Biochemist: A lone isoleucine sits among alanines and polar residues at this site on a DUF4890 domain-containing protein from Flavobacteriaceae. The binder is a nanobody, numbered sequentially along its chain.

Target: MKKLLFTLLLIGGMSISAHAQSDKIKEKAAEKTEELNAQIIAGDASLALSDEQKEQLSAIYTEMLTAMKKVRKNDGDQEEMKEARKEYNKRIFGEILTKEQRKARRAGKDE

Starting nanobody: EVQLVESGGGVVQPGGSLRLSCAASGSIANALFLAWYRQAPGKQRELVALINRKGSIYSADSVKGRFTISRVNAKDTVYLQMNSLRPEDTALYYCYMLIRVGGITRSYWGQGTLVTVSS

Backbone model:
């Protein structure tokens, strides 16, 4: 019995692996939220994300990254990846960000 | 392609000062913005300071008046001057650059430099 197989058969081992993967996705989601905030601030610092918006966005990005990972695991192509992101992007830009924040973000990315 | 390497972290007493440096392996002159982030143990990464292409500066409320971001394009280097340091400033500090090259927007992170503020 190999050490790796023994670890994978342990309930704790499988639980730990699932938690580590979930924590990595949540870290990436928080990172994406902070990058979005910086893009907004670069255009207009008075329009920085609120704490409530950051919490909502981090949750949405976590869902989106989980969905995209599933598409990638099933050998999804670029069109399937794009479709998987579509609903989440509508929520992010249409429901969470204000019109003013969207304008600030575009200005921060444009010259 | 571009690498960002932070330096200047260390251990310092409360009330002390540190200056972080972020050396880029390529030009920062056309960066859309440059920023410093930090991540304390058990916390999420947060924006600390940002300087945009127009030279406008942002600092988070928690560090306003104490931390100052600057850039020296001729050296392809970004700085964070940290004054009046507090234990809650203890974190891994990351340099970040958003830049457009050939019509493509790219983001770059450094590996981080550790700042510890303790008595």
């Amino acid at each position: 019995m190999k050490k790796l197989l023994f670890t994978l058969l342990l309930i704790g081992g499988m639980s730990i692996s699932a938690h580590a993967q979930s924590d990595k996705i949540k870290e990436k989601a928080a990172e994406k939220t902070e990058e979005l905030n910086a893009q907004i601030i670069a255009g207009d610092a008075s329009l920085a994300l609120s704490d409530e918006q950051k919490e909502q966005l981090s949750a949405i990005y976590t869902e989106m990254l989980t969905a995209m990972k599933k598409v990638r695991k099933n050998d999804g192509d670029q069109e399937e990846m794009k479709e998987a992101r579509k609903e989440y992007n509508k929520r992010i830009f249409g429901e969470i960000l204000t019109k003013e924040q969207r304008k600030a973000r575009r200005a921060g990315k444009d010259e | 392609e571009v690498q960002l390497v932070e330096s200047g972290g260390g251990v310092v007493q409360p009330g002390g000062s540190l200056r972080l440096s972020c050396a880029a392996s390529g030009s920062i002159a056309n960066a859309l913005f440059l920023a410093w982030y930090r991540q304390a143990p058990g916390k999420q990464r947060e924006l600390v300071a940002l300087i945009n292409r127009k030279g406008s500066i942002y600092s988070a409320d928690s560090v306003k008046g104490r931390f100052t971001i600057s850039r020296v394009n001729a050296k392809d280097t970004v700085y964070l001057q940290m004054n009046s340091l507090r234990p809650e400033d203890t974190a891994l500090y990351y340099c970040y650059m958003l830049i457009r090259v050939g019509g493509i927007t790219r983001s770059y992170w450094g590996q981080g430099t550790l700042v510890t503020v303790s008595s």

Structural biologist: That is the target's Ile41, on a helix; the site also includes its C-terminal tail. Every structure and outcome here is computed, with nothing measured in an assay.

Biochemist: How does the nanobody fare with Tyr58→His and Ser107→Leu?

Structural biologist: In CDR2, Tyr58 lies against the target's Ile41 and Ala45; in CDR3, Ser107 grazes its Glu35. Predicted binding is far weaker. No reliable pose emerges, so neither mutation can be singled out.

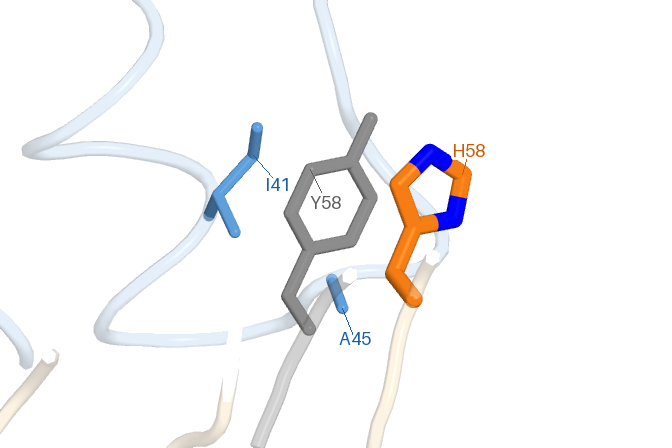
Tyr58→His near Ile41 and Ala45, with the old side chain gray, the new one orange and target residues blue. Here and below, any dashes link polar atoms that lie close in one sampled model; only those that persist from model to model count as bonds in the text.

Biochemist: And Tyr58→Phe with Arg100→Tyr?

Structural biologist: Tyr58 covers that same patch, while Arg100, in CDR3, hydrogen-bonds to the target's Lys109 backbone. This is a large predicted loss, again without a trustworthy pose. Phenylalanine keeps the ring, so the missing hydroxyl or the arginine may matter.

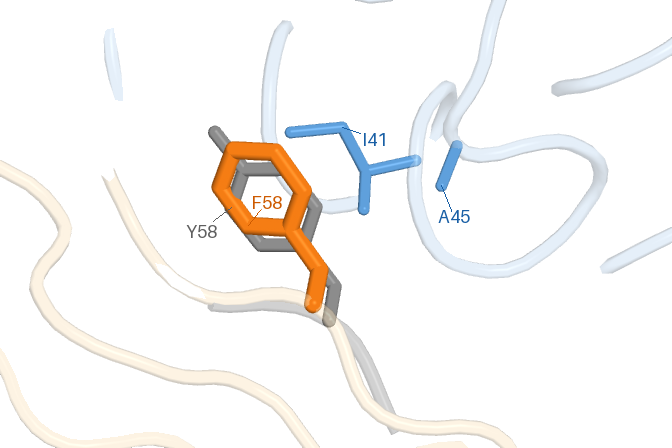
Tyr58→Phe near the target's Ile41 and Ala45.

Biochemist: What about Phe33→Tyr alone?

Structural biologist: Phe33, in CDR1, rests on the target's Ala38, Gln39 and Ala42. The mutant is a poorer predicted binder. Tyrosine keeps those contacts, but the nanobody's Tyr96 and Trp109 lose hydrogen bonds to Glu35 and Glu31. Perhaps the hydroxyl disturbs how it sits.

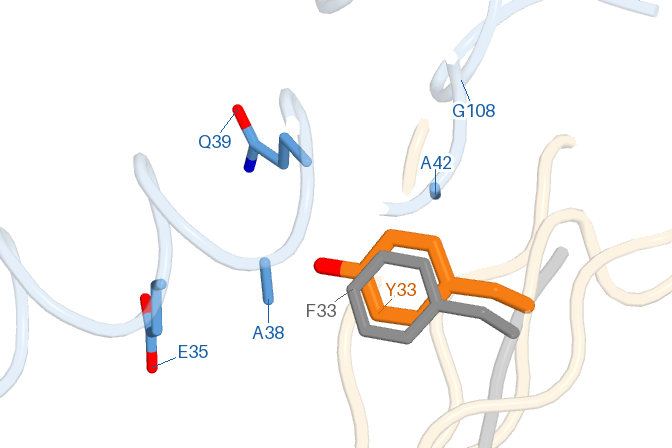
Phe33→Tyr by the target's Ala38, Gln39 and Ala42.

Biochemist: Suppose Phe33→Tyr comes with Ile99→Leu.

Structural biologist: Phe33 lies on the helix, whereas Ile99, in CDR3, has no stable partner. Predicted binding is weaker than at the start. Leu99 stays unengaged and the same hydrogen bonds vanish, which a new salt bridge from Arg100 to the target's Asp110 apparently cannot offset.

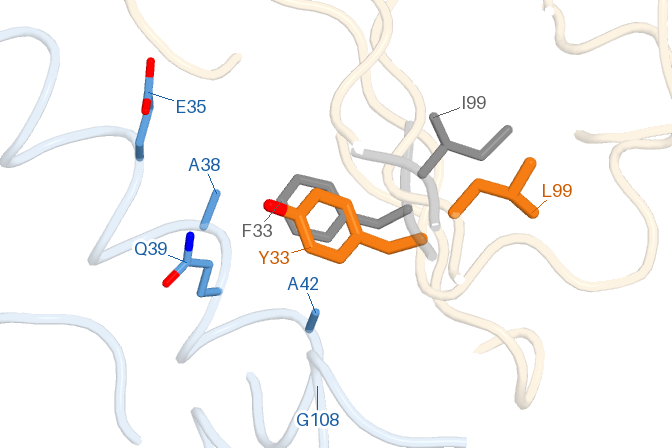
Phe33→Tyr and Ile99→Leu, with the target's Ala38, Gln39 and Ala42.

Biochemist: What of Asn30→Gly, Leu32→Asn, Phe33→Tyr and Leu98→Trp together?

Structural biologist: In CDR1, Asn30 is free, Leu32 leans on the target's Lys109 and Phe33 on its helix; Leu98, in CDR3, brushes Gln39. This better predicted binder becomes the running best. Asn32 hydrogen-bonds to the backbone of Gly108 and Lys109, Trp98 meets Lys109, and Tyr33 retains Ala38 and Ala42. A firmer hold near the tail may explain it, though the credit is shared.

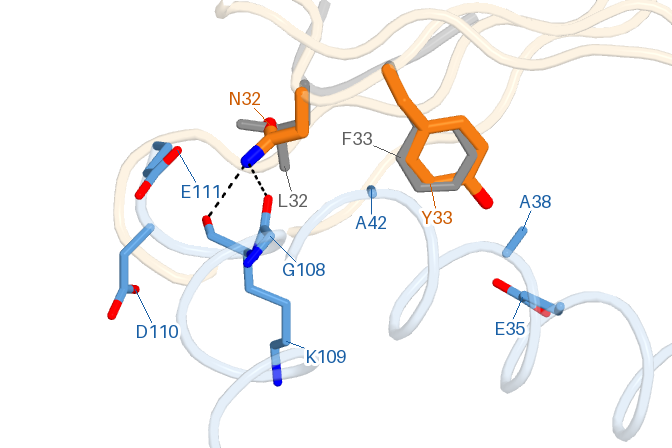
Phe33→Tyr and Leu32→Asn, with the target's Ala38, Ala42, Gly108 and Lys109.

Biochemist: From there, Asn32→Thr, Tyr33→Asp, Trp98→Ser and Arg100→Glu?

Structural biologist: Asn32 holds the target's backbone, Tyr33 covers its alanines, and Trp98 and Arg100 touch Lys109, the arginine despite their like charges. The predicted loss is large, with no dependable pose. Trading aromatic rings away while adding acids near an acidic site is a plausible cause.

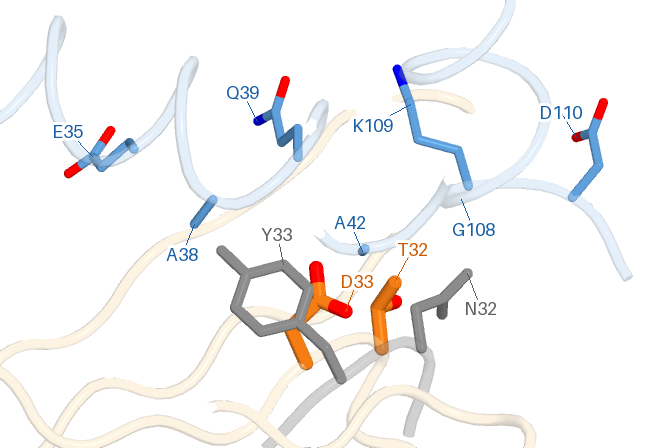
Tyr33→Asp and Asn32→Thr near the target's Ala38, Ala42, Gly108 and Lys109.

Biochemist: What does Leu50→Tyr do?

Structural biologist: Leu50, in CDR2, nestles against the target's Ala38, Ile41 and Ala42. Predicted binding becomes much weaker. Tyrosine reaches only Ile41, the pose shifts, and the nanobody's Asn52 loses its hydrogen bond to the Ala42 backbone. The ring probably fits this shallow surface badly.

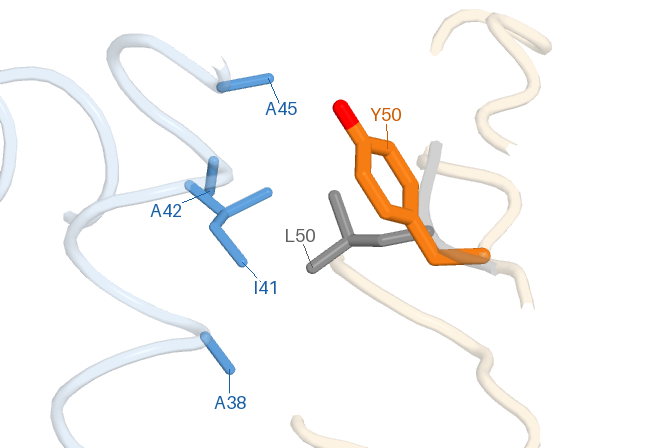
Leu50→Tyr against the target's Ala38, Ile41 and Ala42.

Biochemist: And Gly55→Asp?

Structural biologist: Gly55, in CDR2, makes no lasting contact. The result is a predicted gain, and the new running best. Aspartate makes none either, so the contacts offer no explanation.

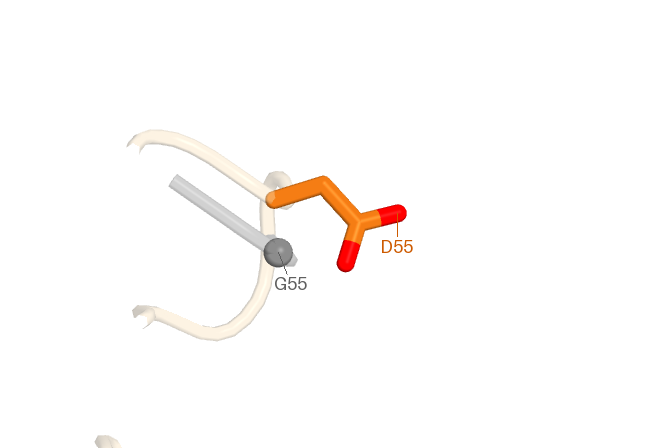
Gly55→Asp, with no target residue near enough to draw.

Biochemist: How about Ile57→Ala with Tyr58→Leu?

Structural biologist: Ile57, also in CDR2, skims the target's Ala45, and Tyr58 covers Ile41 and Ala45. The pair makes a poorer predicted binder. In a different pose, Leu58 rests on Ser46, which Ala57 also grazes. Leucine may lack the breadth to anchor the original patch.

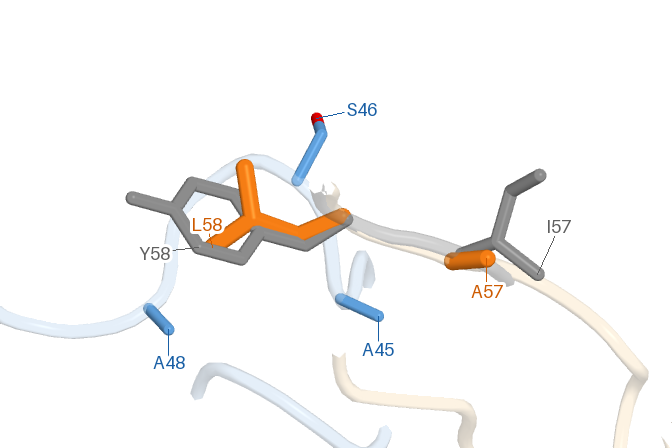
Tyr58→Leu and Ile57→Ala by the target's Ala45, Ser46 and Ala48, with the old binder overlaid on the new pose.

Biochemist: And Ile57→Thr with Tyr96→Lys?

Structural biologist: Ile57 only skims Ala45, and Tyr96, in CDR3, no longer has a steady partner. Predicted binding is stronger, and both mutations enter the running best. Thr57 still skims Ala45 and Lys96 stays free. Elsewhere, Tyr58 gains the target's Ala48 and Trp98 its Gln39, though CDR3 releases Glu111. Any benefit seems indirect, perhaps from lysine's charge near an acidic helix.

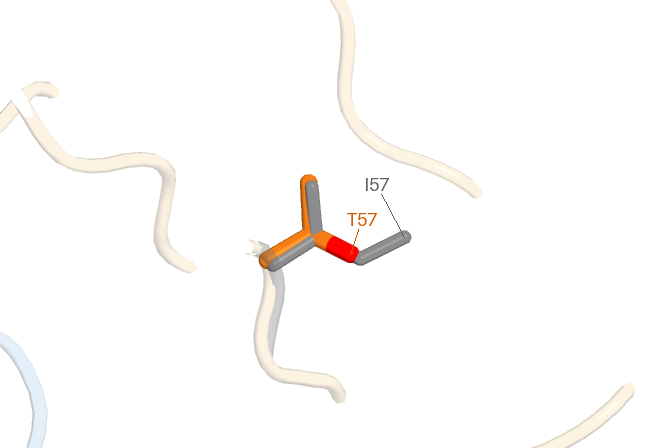
Ile57→Thr, with no target residue within drawing range.

Biochemist: What happens with Leu50→Tyr plus Thr57→Val?

Structural biologist: Leu50 spans the target's Ala38, Ile41 and Ala42, while Thr57 hardly reaches Ala45. The mutant is a far poorer predicted binder. No pose is convincing, and since Tyr50 was costly alone, it is the likelier cause.

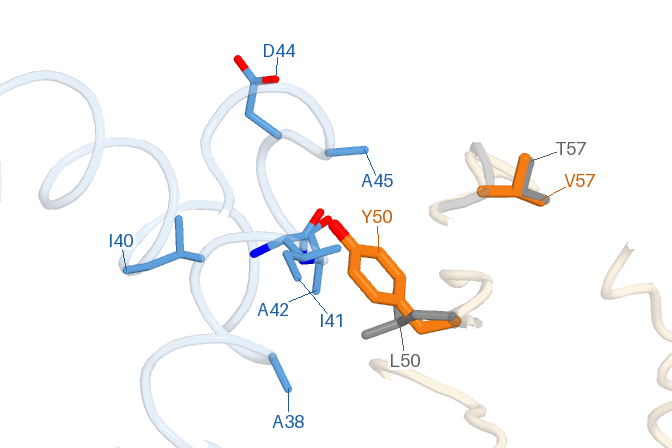
Leu50→Tyr and Thr57→Val near the target's Ala38, Ile41, Ala42 and Ala45, with the mutant overlaid on the earlier pose.

Biochemist: And the reversions Asn32→Leu and Lys96→Tyr?

Structural biologist: Asn32 bonds to the target's Gly108 and Lys109 backbone; Lys96 has no regular contact. A large predicted loss follows. Leu32 merely leans on Lys109, while Tyr96 regains its hydrogen bond to Glu35. Leucine's side chain cannot hydrogen-bond, which may matter, but the lysine's charge disappears too.

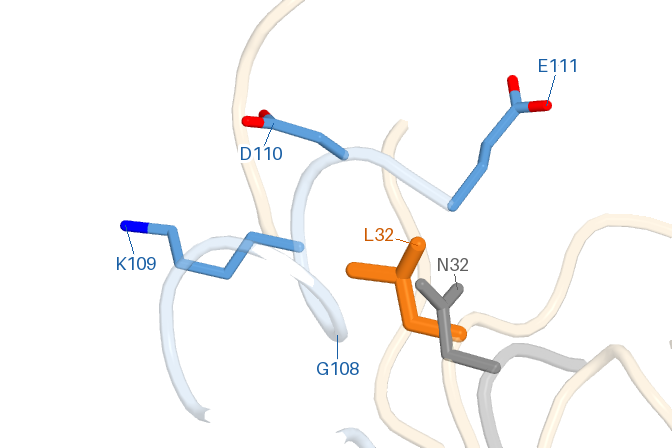
Asn32→Leu beside the target's Gly108 and Lys109.

Biochemist: What about Trp98→Ser by itself?

Structural biologist: Trp98 now hydrogen-bonds to the target's Glu35 and presses against Gln39 and Lys109. Predicted binding is weaker. Serine holds none of them, and Asn32 loses its bond to Gly108. The large indole seems to bridge the helix and the tail region.

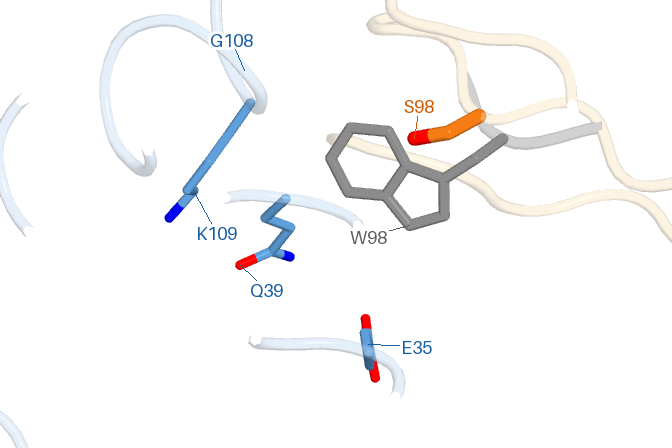
Trp98→Ser among the target's Glu35, Gln39 and Lys109.

Biochemist: And Val101→Ser with Ser107→Thr?

Structural biologist: Neither CDR3 residue steadily touches the target. Together they give a predicted gain and take over as the running best. Ser101 brushes the target's terminal Glu111, Arg100 settles against it, and the backbones of Gly102 and Gly103 hydrogen-bond to it. Thr107 stays free, and Asn32 loses its Lys109 bond. The loop may simply cradle the tail better.

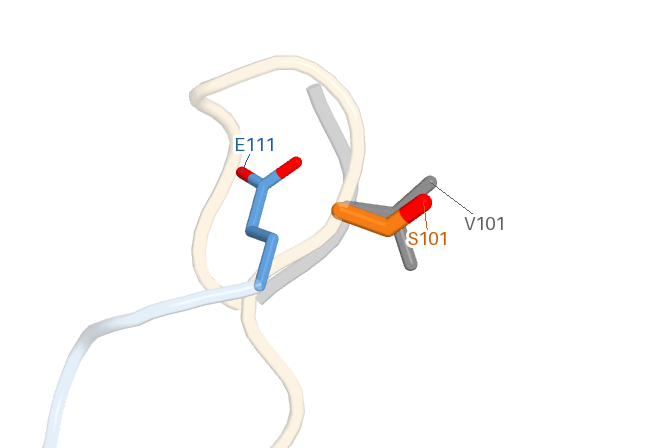
Val101→Ser beside the target's Glu111.

Biochemist: What comes of Tyr58→Asn and Gly102→Arg?

Structural biologist: Tyr58 covers the target's Ile41, Ala45 and Ala48, and Gly102 bonds to Glu111. Predicted binding is far weaker. Arg102 keeps that backbone bond. Asn58 touches Ile41 and hydrogen-bonds to the Ala45 backbone, but gives up Ala48, while Leu50 loses Ala42. Reduced nonpolar packing is the likelier reason.

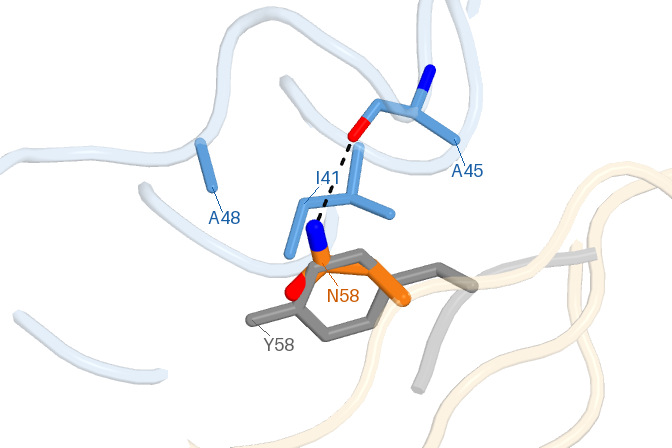
Tyr58→Asn by the target's Ile41, Ala45 and Ala48.

Biochemist: How about Asn32→Gly, Leu50→Val, Gly102→Asp and Gly103→Ala?

Structural biologist: Asn32 now bonds to the target's Gly108 and Asp110 backbone, Leu50 sits on the helix, and both glycines hold Glu111. That is a poorer predicted binder. The pose shifts, Val50 keeps only Ile41, and the other new residues make glancing contact at most. With several anchors loosened, the blame cannot be divided.

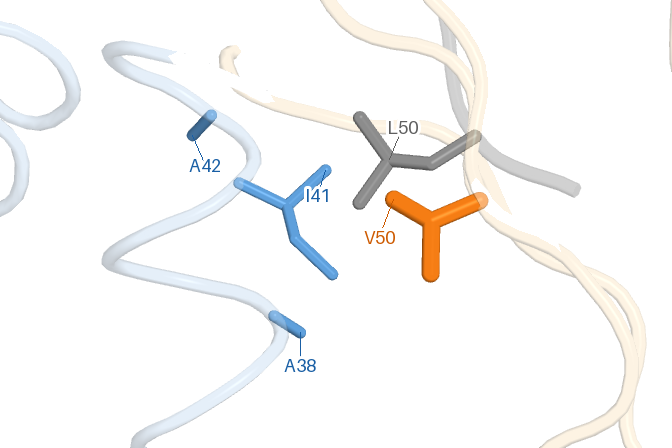
Leu50→Val facing the target's Ala38, Ile41 and Ala42.

Biochemist: And Trp98→Leu with Gly102→Ala?

Structural biologist: Trp98 links the target's Glu35, Gln39 and Lys109; Gly102 holds Glu111. The predicted loss is large. Neither replacement keeps a stable contact, and the nanobody's Asn32 and Arg53 lose their bonds to the Asp110 backbone. Leucine, like serine, probably cannot bridge the gap, and alanine may hamper the loop.

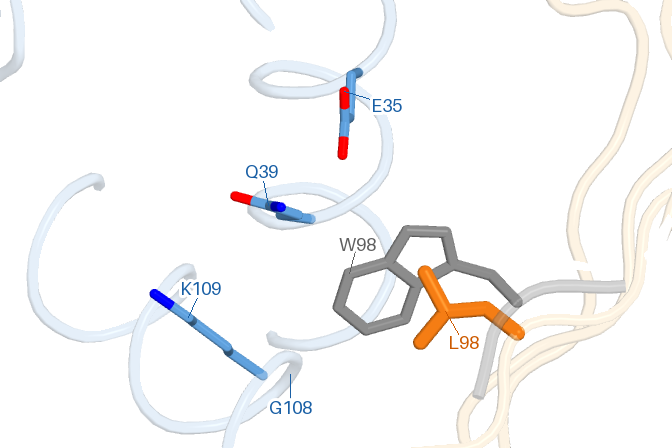
Trp98→Leu near the target's Glu35, Gln39 and Lys109.

Biochemist: What about Tyr33→Trp with Leu50→Pro?

Structural biologist: Both old residues touch the target's Ala38 and Ala42, and Leu50 also meets Ile41. Predicted binding is much weaker. In a shifted pose, Trp33 spreads over that patch and bonds to the Ala38 backbone, Pro50 keeps only Ile41, and Asn32 releases the tail. Proline may distort its strand, so tryptophan cannot be judged separately.

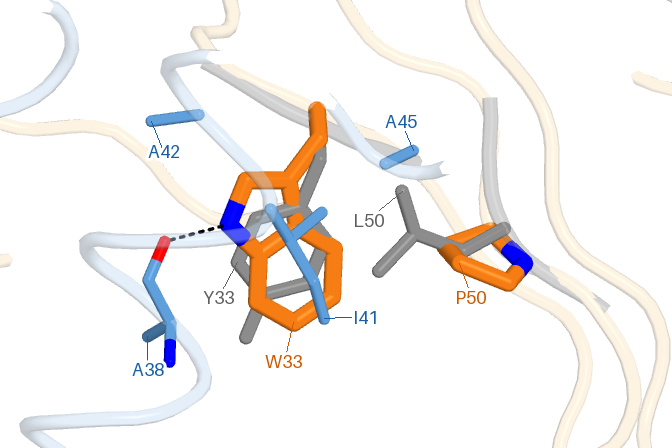
Tyr33→Trp and Leu50→Pro by the target's Ala38, Ile41 and Ala42, with the old binder overlaid on the new pose.

Biochemist: And Thr57→Ile with Tyr58→Leu?

Structural biologist: Thr57 grazes the target's Ala45, while Tyr58 covers Ile41, Ala45 and Ala48. This makes a far poorer predicted binder. Leu58 again lands on Ser46 in a different pose. Earlier running bests tolerated Ile57, so suspicion falls on losing the tyrosine.

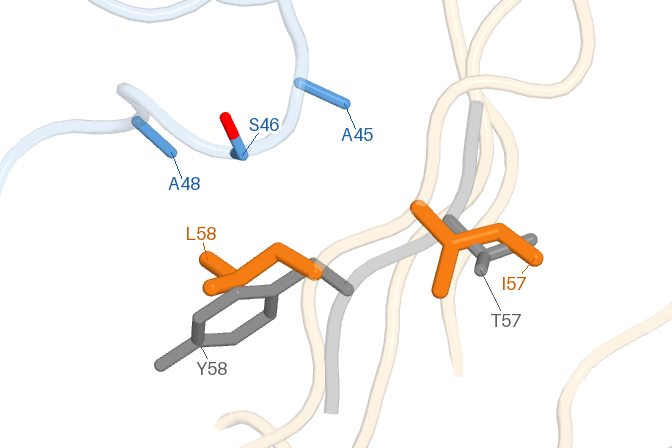
Tyr58→Leu and Thr57→Ile by the target's Ala45, Ser46 and Ala48, with the old binder overlaid on the new pose.

Biochemist: Which design is best overall?

Structural biologist: The one carrying Gly30, Asn32, Tyr33, Asp55, Thr57, Lys96, Trp98, Ser101 and Thr107. It is a far better predicted binder than the start, with a confidently modelled interface.

Final nanobody: EVQLVESGGGVVQPGGSLRLSCAASGSIAGANYLAWYRQAPGKQRELVALINRKDSTYSADSVKGRFTISRVNAKDTVYLQMNSLRPEDTALYYCKMWIRSGGITRTYWGQGTLVTVSS

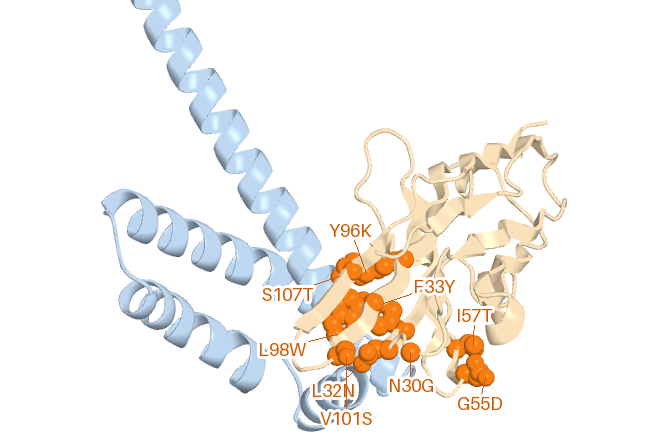
The final complex, with the target pale blue, the binder pale orange and side chains that differ from the start as orange spheres.

Biochemist: So what does this target want?

Structural biologist: The predictions favor nonpolar packing on its Ala38, Ile41, Ala42, Ala45 and Ala48, supplied by the nanobody's Leu50, Tyr58 and an aromatic ring at 33, with Asn52 bonding to backbone alongside. Position 98 suits tryptophan, which spans Glu35, Gln39 and Lys109. The target's tail takes hydrogen bonds: to its backbone from Asn32 and Arg53, and to Glu111 from the backbones of Gly102 and Gly103, with Arg100 packed close by.

They disfavor tyrosine at 50 and a small residue at 98, each tested alone. Every replacement of Tyr58 or Gly102 also brings a predicted loss, though always alongside other mutations, so those are best kept too.